Scientist: One arginine stands out at this site, reached by both chains of the starting antibody Fv. It belongs to our target, a bacterial carboxymuconolactone decarboxylase family protein.

The target sequence is: MDTKMKELIAVGASVTANCVPCLKFHFAKAQEAGASEDEVREAVRVGRMVRKGAAGKWDEEAKSIIGQQMNSDSVSTGTNRDSAYFRA

The starting Fv is: VH: DVKLVESGGGLVKPGGSLKLSCAASGFTFSDYDMSWVRQTPEKRLEWVAIIRAKGNKKYYSDSVKGRFTISRDNAKNTLYLQMSSLKSEDTAMYYCTRILTTEGVPDGMDYWGQGTSVTVSS VL: DIQMTQSPASLSASVGETVTITCRASGNILDGLAWYQQKQGKSPQLLVYNADTLEDGVPSRFSGSGSGTQYSLKINSLQPEDFGSYYCQHLFNPPSTFGGGTKLEIK

Folding the sequences together gives this model.
């Protein structure tokens, strides 16, 4: 895998990770390695697509977990007598 | 309030020339890529040209390449379209558009002017 | 060049109905898709960008979906003010072509 390809992958990964310093660095490195504007834009869109997919899966599982906890907590924790020992 | 106002449309004979202007206000014009989009009498939308915020890069549809020139004057907050060698198929409503960009990638055209009409007829 | 095929070309529906408009791209556009509404005698207005993100001020009865080459705009609980024309556009790469449009008429 040549340097241009590695930097384009890193651009996409930077977008997926929401890492602005990573994106600035790898955008510059991709251009230095001869990546076109279109190639960099495509890498960004790939990273967005993965980010969107990951966020959707997270939201689905978080909703299920929170829904189960809230239903259980609403029914079983009408009082707060056990929450006093809760540590960070 | 973001405002885009096109002007310079009119009736012109085939082979003629026309220069469109778009006055921009309500935003930092020099930060935005801008575009021209036309709507044919059949109501089809056709992208015409895009110019980068700095004016250093321009893109044209194949149907207008070599005949039209997009330009901008960031000091005057004005976008231009110089049209030459006009054909009957260039008859359309011409819209000035602002391009929404996130992470260096165009997302959509978030503001459109009211349009200026160009009719190419004998 | 990527071509956008939009269907249906026209659609008639009653207030309160749910309608769906579709766009198919000739190649993968990686969610680089916008939807526009054009009311009679007016300029187009952005409704949705990045396939599924609503522009500020757009009612939540509008939603975009899809990926790859297949994208849809859905209007739940159709209102009288929703009649007009709808267009998709890819912004994946120049040329950023539009779909052929859908004229939505309210019964």
């Amino acid at each position: 895998m040549d340097t241009k390809m590695k930097e384009l992958i890193a651009v996409g990964a930077s977008v997926t990770a929401n890492c602005v310093p990573c994106l600035k660095f790898h955008f510059a490195k991709a251009q230095e390695a001869g990546a076109s504007e279109d190639e960099v834009r495509e890498a960004v869109r790939v990273g967005r697509m993965v980010r969107k997919g990951a966020a959707g899966k997270w939201d689905e599982e978080a909703k299920s977990i929170i829904g189960q906890q809230m239903n259980s907590d609403s029914v079983s924790t009408g009082t707060n007598r056990d929450s006093a020992y809760f540590r960070a | 309030d973001v405002k885009l106002v096109e002007s310079g449309g009119g009736l012109v004979k085939p082979g003629g020339s026309l220069k469109l202007s778009c006055a921009a206000s309500g935003f930092t014009f020099s930060d935005y890529d801008m575009s021209w989009v036309r709507q044919t009498p059949e109501k089809r939308l056709e992208w015409v040209a895009i110019i980068r915020a700095k004016g250093n890069k321009k893109y044209y549809s194949d149907s207008v390449k070599g005949r039209f020139t997009i330009s901008r004057d960031n000091a005057k907050n004005t976008l231009y379209l110089q049209m030459s060698s006009l054909k009957s198929e260039d008859t359309a409503m011409y819209y000035c558009t602002r391009i929404l960009t996130t992470e260096g990638v165009p997302d959509g055209m978030d503001y459109w002017g009211q349009g200026t009409s160009v009719t190419v007829s004998s | 060049d990527i071509q956008m095929t939009q269907s249906p070309a026209s659609l008639s529906a009653s207030v309160g109905e749910t309608v769906t408009i579709t766009c198919r791209a000739s190649g993968n556009i990686l969610d680089g898709l916008a939807w526009y509404q054009q009311k009679q005698g007016k300029s187009p207005q952005l409704l949705v960008y990045n396939a599924d993100t609503l522009e500020d001020g757009v009612p939540s009865r509008f939603s975009g979906s899809g990926s790859g080459t297949q994208y849809s705009l859905k209007i739940n609980s159709l209102q009288p003010e929703d009649f007009g024309s709808y267009y998709c556009q890819h912004l994946f790469n120049p040329p950023s072509t539009f779909g052929g449009g859908t004229k939505l008429e309210i019964k």

Colleague: That is Arg48, on a helical stretch with Arg41, Arg45, Arg51 and Lys52. The acidic Glu37, Asp38 and Glu42 lie toward one end. Antibody residues carry H: or L: for the heavy or light chain, target residues have no prefix, and numbering is sequential along each chain. All structures and binding effects here are computed estimates, untested by experiment.

Scientist: What happens with H:Asp107 to Tyr, in CDR-H3?

Colleague: Predicted binding is weaker. The aspartate forms a salt bridge with Arg48, which a neutral tyrosine cannot replace. The mutant has no reliable placement on the target, so the lost charge is only a likely cause. The starting design remains the current lead.

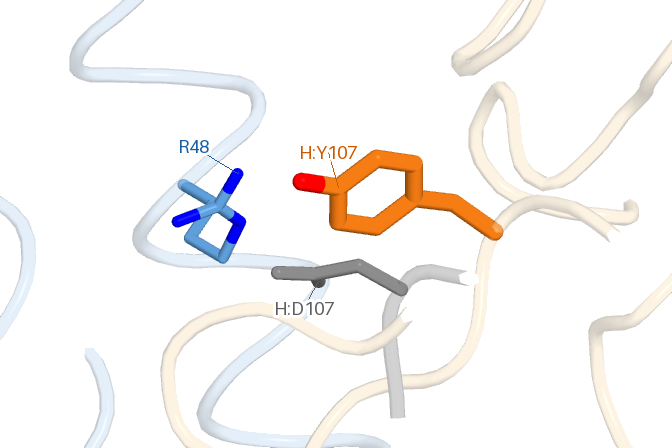
H:Asp107 to Tyr beside Arg48, with the old side chain gray, the new one orange and target residues blue. Each close-up shows one of several predicted models, with close polar atoms joined by dashes; the discussion ignores those that don't recur across predictions.

Scientist: And L:Ala51 to Trp with L:Asp52 to Tyr, in CDR-L2?

Colleague: Computed binding goes down. In the current lead, L:Ala51 only grazes Lys52, while L:Asp52 makes a salt bridge to it. The mutant's position is uncertain, and either the added bulk or the missing charge could be responsible. Neither edit stays.

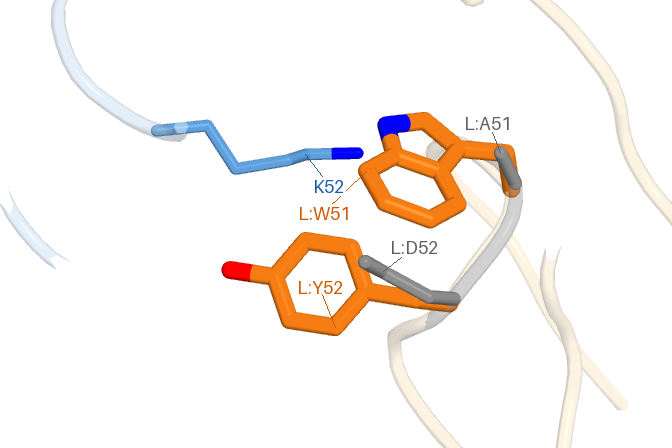
L:Ala51 to Trp and L:Asp52 to Tyr near Lys52, laid onto the earlier pose.

Scientist: How about H:Thr101 to Ile and H:Thr102 to Ile, in CDR-H3?

Colleague: The modelled interaction gets stronger, and this becomes the current lead. Position 101, previously without a steady contact, now brushes Arg41. Position 102 keeps its hydrogen bond to Arg48, which uses its backbone and needs no threonine hydroxyl. H:Asp107 gains a salt bridge with Arg45, while H:Val105 loses its packing against Arg48. The isoleucines may settle the loop favorably, but their contributions cannot be separated.

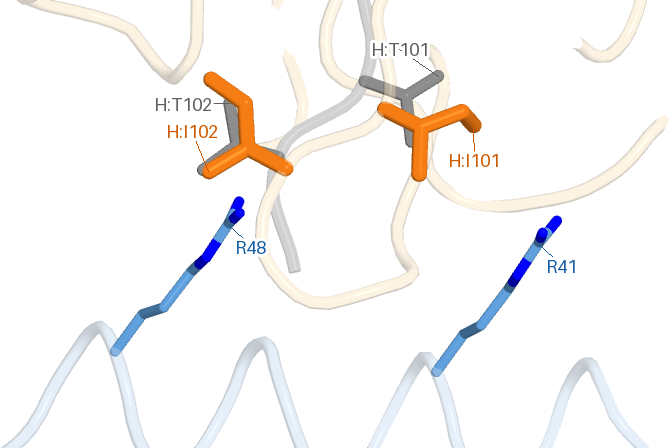
H:Thr101 to Ile and H:Thr102 to Ile with Arg41 and Arg48.

Scientist: What about H:Asp107 to Ala together with L:Leu30 to Trp, in CDR-L1?

Colleague: This is expected to reduce affinity sharply, so both edits are dropped. H:Asp107 now bridges Arg45 and Arg48, and L:Leu30 rests against Glu42, Arg45 and Met49. No dependable arrangement emerges for the mutant. Alanine removes the charge, as tyrosine does, and tryptophan may also crowd the leucine's place.

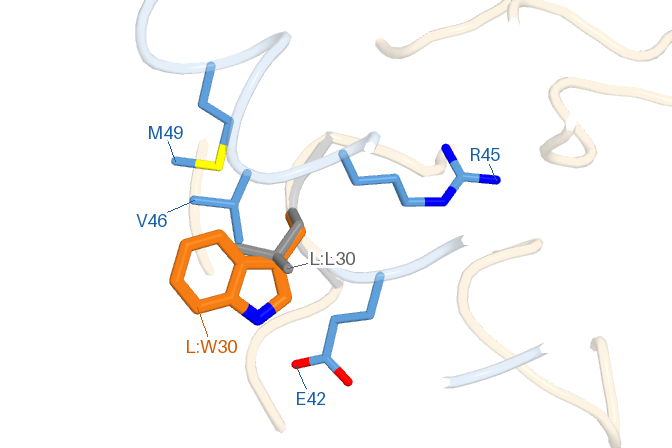
L:Leu30 to Trp near Glu42, Arg45, Val46 and Met49, laid onto the earlier pose.

Scientist: What does H:Glu103 to Leu do, in CDR-H3?

Colleague: Predicted binding is far weaker, and the glutamate stays. It forms salt bridges with Arg48 and Arg51, whereas leucine offers those charges no partner. The mutant cannot be placed with confidence, but this lone edit suggests that the carboxylate is an anchor.

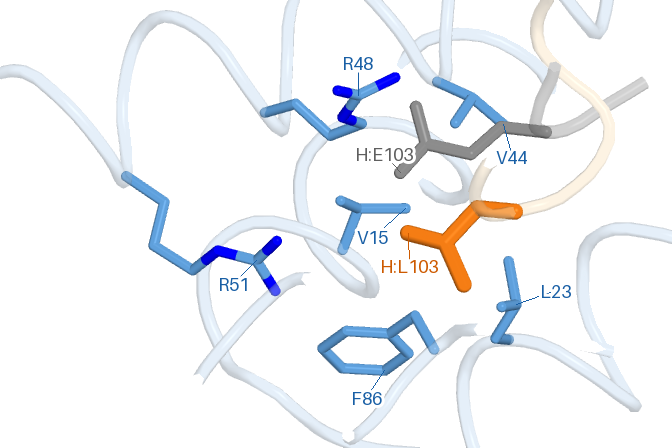
H:Glu103 to Leu among Val15, Leu23, Val44, Arg48, Arg51 and Phe86.

Scientist: And H:Pro106 to Gln, in the same loop?

Colleague: Computed binding is essentially unchanged, so the current lead stands. Glutamine keeps the backbone hydrogen bond to Arg45 but gives up the proline's packing on Arg41. H:Asp33 also loses a salt bridge with Arg41, and H:Val105 its contact with Arg45. The contacts don't explain why those losses cost so little.

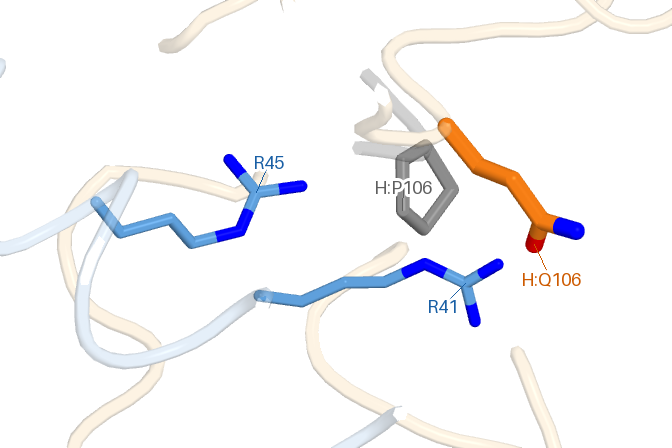
H:Pro106 to Gln beside Arg41 and Arg45.

Scientist: What follows from H:Glu103 to Asp with L:Asp31 to Tyr, in CDR-L1?

Colleague: The modelled interaction gets much weaker, and neither edit is kept. Aspartate retains the charge but is a carbon shorter, so it may struggle to reach Arg48 and Arg51. Tyrosine removes the charge that L:Asp31 pairs with Lys52. With the mutant's pose unresolved, either or both could be the cause.

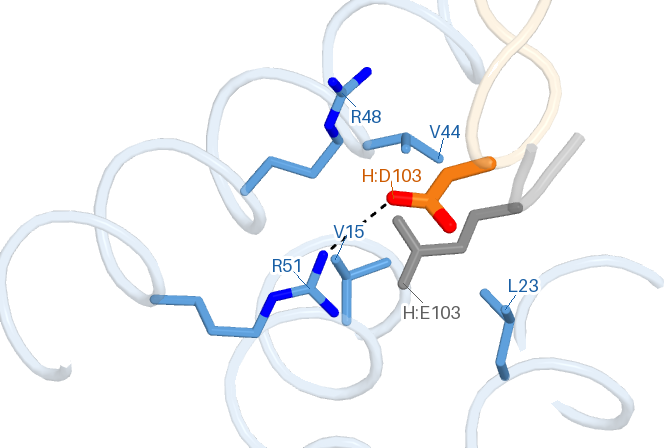
H:Glu103 to Asp with Val15, Leu23, Val44, Arg48 and Arg51.

Scientist: How does H:Val105 to Gln fare, in CDR-H3?

Colleague: Computed binding goes down, so valine stays. It lies against Arg41, Val44 and Arg45. Glutamine keeps those contacts, reaches Arg48 and hydrogen bonds to the backbone of Arg41. But the binder shifts, and H:Ile102 trades its backbone hydrogen bond to Arg48 for packing. A surface made of valine and the hydrocarbon stems of arginines probably suits a compact, nonpolar partner better.

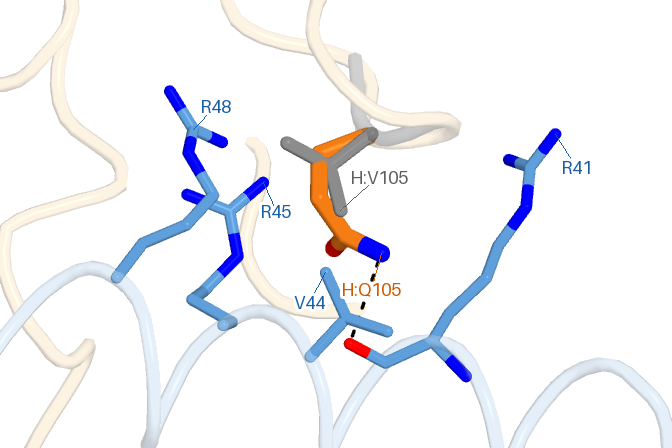
H:Val105 to Gln with Arg41, Val44, Arg45 and Arg48, the old binder laid onto the new pose.

Scientist: And L:Pro94 to Ser, in CDR-L3?

Colleague: That is expected to enhance affinity, and the mutant becomes the current lead. Either residue only skims Asp38. Elsewhere, H:Lys57 gains a salt bridge with Glu37, while H:Asp33 loses its bridge to Arg41 and H:Val105 its packing on Arg45. Removing proline may let the loop relax, but the local contacts don't account for the gain.

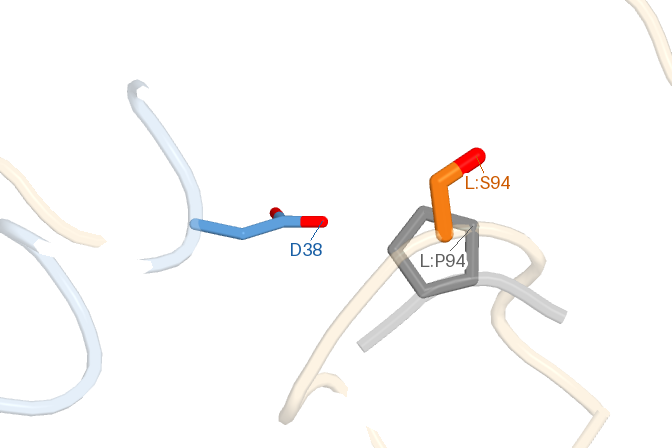
L:Pro94 to Ser beside Asp38.

Scientist: What about H:Arg52 to Tyr, in CDR-H2, with L:Phe92 to Ser, in CDR-L3?

Colleague: Predicted binding is weaker, and the current lead is retained. H:Arg52 forms a salt bridge with Glu37, though it sits near the like charge of Arg41. Tyrosine instead hydrogen bonds to Glu37 and Arg87 and leans on the latter. L:Ser92 loses the ring's packing on Glu42 and scarcely meets Arg41 and Arg45, while L:Ser94 gains a backbone hydrogen bond to Asp38. The lost ion pair, the lost ring or both may outweigh the gains.

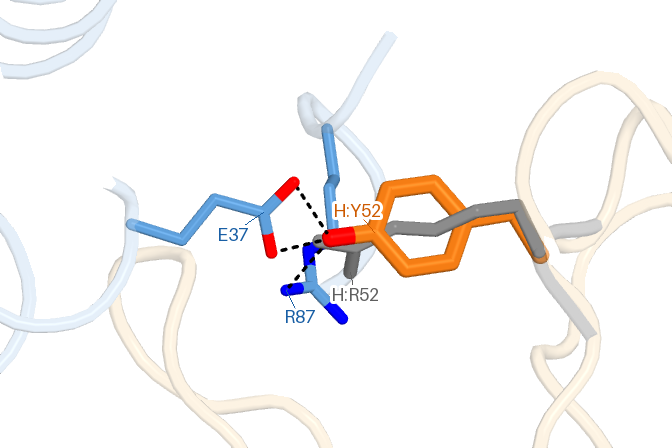
H:Arg52 to Tyr with Glu37 and Arg87, the old binder laid onto the new pose.

Scientist: And L:Phe92 to Glu with its neighbor L:Asn93 to Tyr?

Colleague: The modelled interaction gets weaker, so neither is carried forward. Glutamate swaps packing on Glu42 for salt bridges with Arg41 and Arg45, but lands near the negative Asp38. Tyrosine lies against Arg41, where asparagine just touched Asp38. H:Val105 and L:Leu30 gain packing, yet H:Pro106 leaves Arg41, and the hydrogen bonds from H:Tyr59 to Glu37 and L:Asn50 to Arg48 disappear. Where opposite target charges sit so close, an added acid may bring repulsion along with attraction.

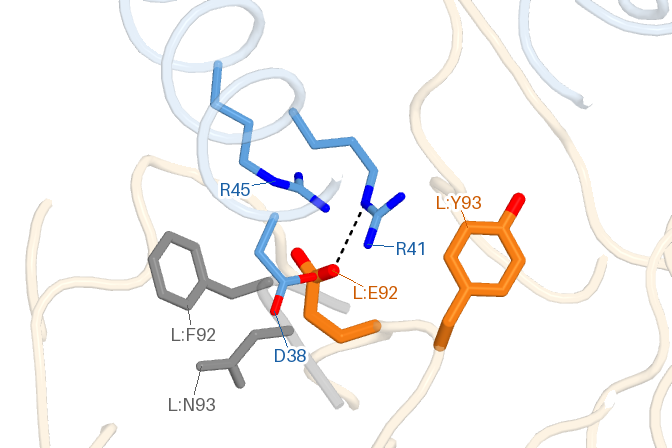
L:Phe92 to Glu and L:Asn93 to Tyr with Asp38, Arg41 and Arg45, the old binder laid onto the new pose.

Scientist: What does L:Gly32 to Ala do, in CDR-L1?

Colleague: Computed binding stays about level. The added methyl group turns a glancing contact with Arg45 into packing. There seems to be room for it but little reward, and the current lead keeps glycine.

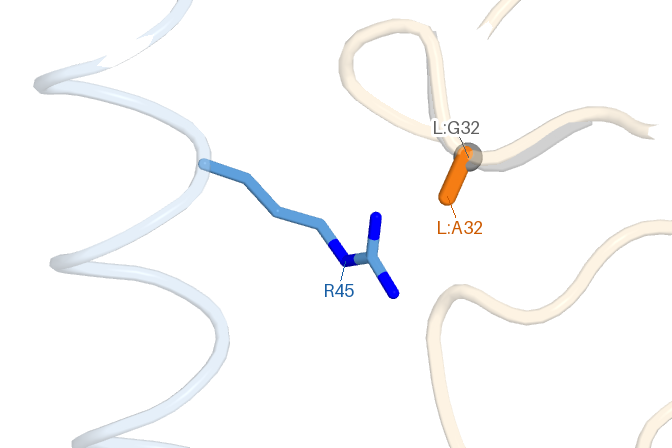
L:Gly32 to Ala beside Arg45, the old binder laid onto the new pose.

Scientist: How about H:Val105 to Trp with L:Leu30 to Tyr?

Colleague: Computed binding goes down steeply, and both are set aside. Tryptophan adds Val40 to the valine's contacts with Arg41 and Val44, while tyrosine keeps Arg45 and Met49 and exchanges Glu42 for Val46. The binder moves. H:Ile102 and L:Asp31 gain packing, but H:Glu103 loses its contact with Leu23, and the hydrogen bond of L:Asn50 switches from Arg48 to Arg45. One or both rings may be too large to preserve the fit.

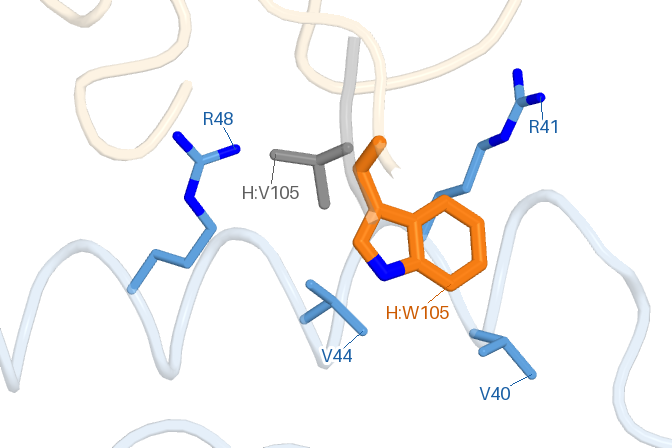
H:Val105 to Trp with Val40, Arg41, Val44 and Arg48, the old binder laid onto the new pose.

Scientist: And L:Phe92 to Tyr with L:Ser94 to Thr?

Colleague: Predicted binding hardly moves, so the current lead is unchanged. Tyrosine preserves the ring's packing on Glu42 and adds a hydrogen bond to it. Threonine, like serine, only brushes Asp38, and now Arg41 too. The new bond may merely replace one with water.

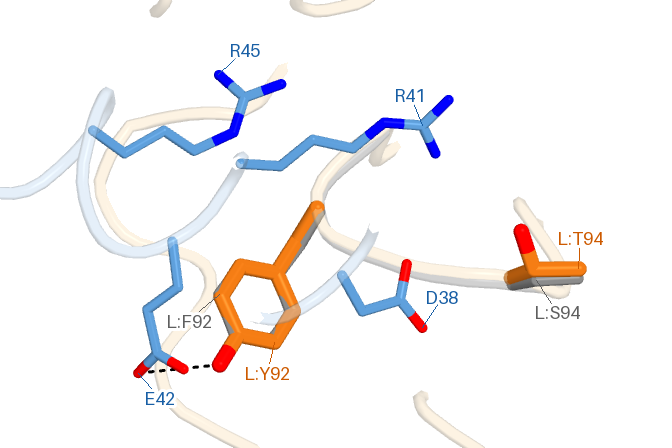
L:Phe92 to Tyr and L:Ser94 to Thr with Asp38, Arg41, Glu42 and Arg45, the old binder laid onto the new pose.

Scientist: What happens with H:Glu103 to Tyr and H:Pro106 to Tyr?

Colleague: The pair is expected to reduce affinity greatly and is discarded. In the current lead, the glutamate rests on Leu23 and bridges Arg48 and Arg51, while the proline contacts Arg41 and Arg45. The mutant's placement is unreliable. Losing the carboxylate fits the leucine result, although the ring at 106 may contribute.

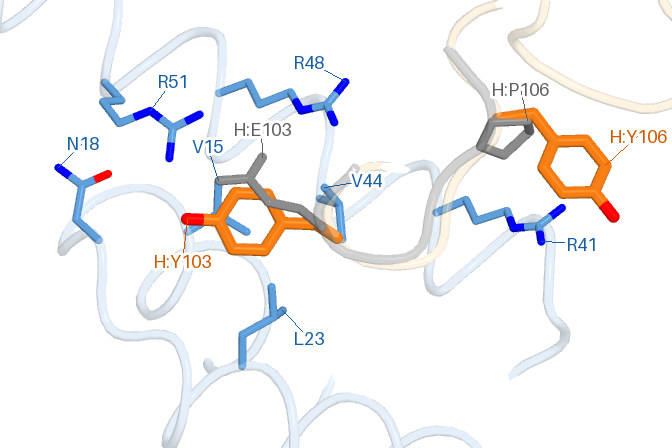
H:Glu103 to Tyr and H:Pro106 to Tyr near Leu23, Arg41, Arg48 and Arg51, laid onto the earlier pose.

Scientist: And H:Val105 to Ile with L:Asn93 to His?

Colleague: Predicted binding is stronger, making this the current lead. Isoleucine stays branched and nonpolar while extending the packing from Arg41 and Val44 to Arg45 and Arg48. Histidine turns a faint touch on Asp38 into packing and hydrogen bonds to Glu42. L:Ser94 gains a backbone hydrogen bond to Asp38, and H:Arg52 no longer crowds Arg41. Either edit could supply the benefit.

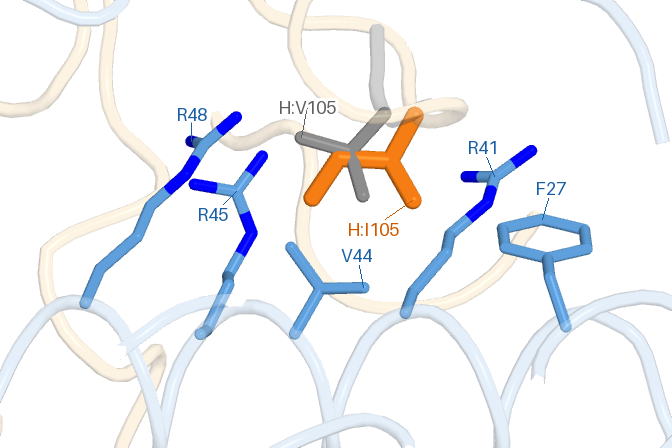
H:Val105 to Ile with Phe27, Arg41, Val44, Arg45 and Arg48, the old binder laid onto the new pose.

Scientist: Which design comes out best overall?

Colleague: That one, with far stronger predicted binding than the start and a confidently modelled interface. It carries H:Ile101, H:Ile102, H:Ile105, L:His93 and L:Ser94. It also reaches a target loop, with H:Asp33 pairing with Arg87 and L:Glu55 with Arg81.

Its sequence is: VH: DVKLVESGGGLVKPGGSLKLSCAASGFTFSDYDMSWVRQTPEKRLEWVAIIRAKGNKKYYSDSVKGRFTISRDNAKNTLYLQMSSLKSEDTAMYYCTRILIIEGIPDGMDYWGQGTSVTVSS VL: DIQMTQSPASLSASVGETVTITCRASGNILDGLAWYQQKQGKSPQLLVYNADTLEDGVPSRFSGSGSGTQYSLKINSLQPEDFGSYYCQHLFHSPSTFGGGTKLEIK

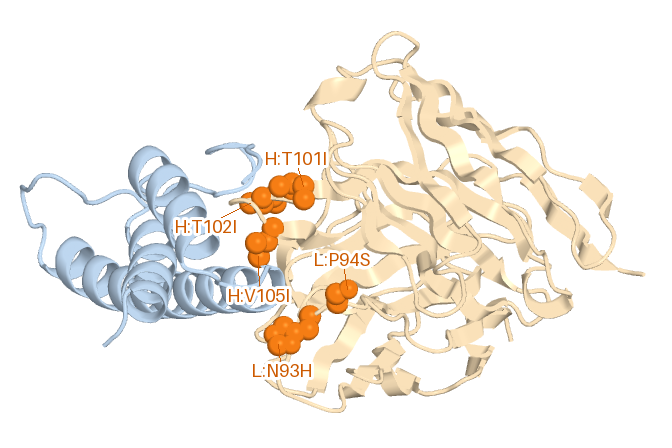
The whole final complex, with the target pale blue, the binder pale orange and side chains that differ from the start as orange spheres.

Scientist: So what does this target want from a binder?

Colleague: The predictions favor acids facing its basic stretch: H:Glu103 for Arg48 and Arg51, and H:Asp107 for Arg45 and Arg48. L:Asp31 and L:Asp52 opposite Lys52 look worth keeping too, though neither is tested alone. They favor a modest, branched hydrophobe at H:105 against Val44 and the arginine stems, with isoleucines at H:101 and H:102 and leucine at L:30. At the acidic end, the favored set is H:Arg52 and H:Tyr59 for Glu37, an aromatic ring at L:92, histidine at L:93 and a small polar residue at L:94. They disfavor removing the anchoring acids or putting glutamine at H:105 and, less certainly, large rings at H:105 or L:30 and an acid beside Asp38. Extra contacts seem to help only when the existing charge pairs and fit survive.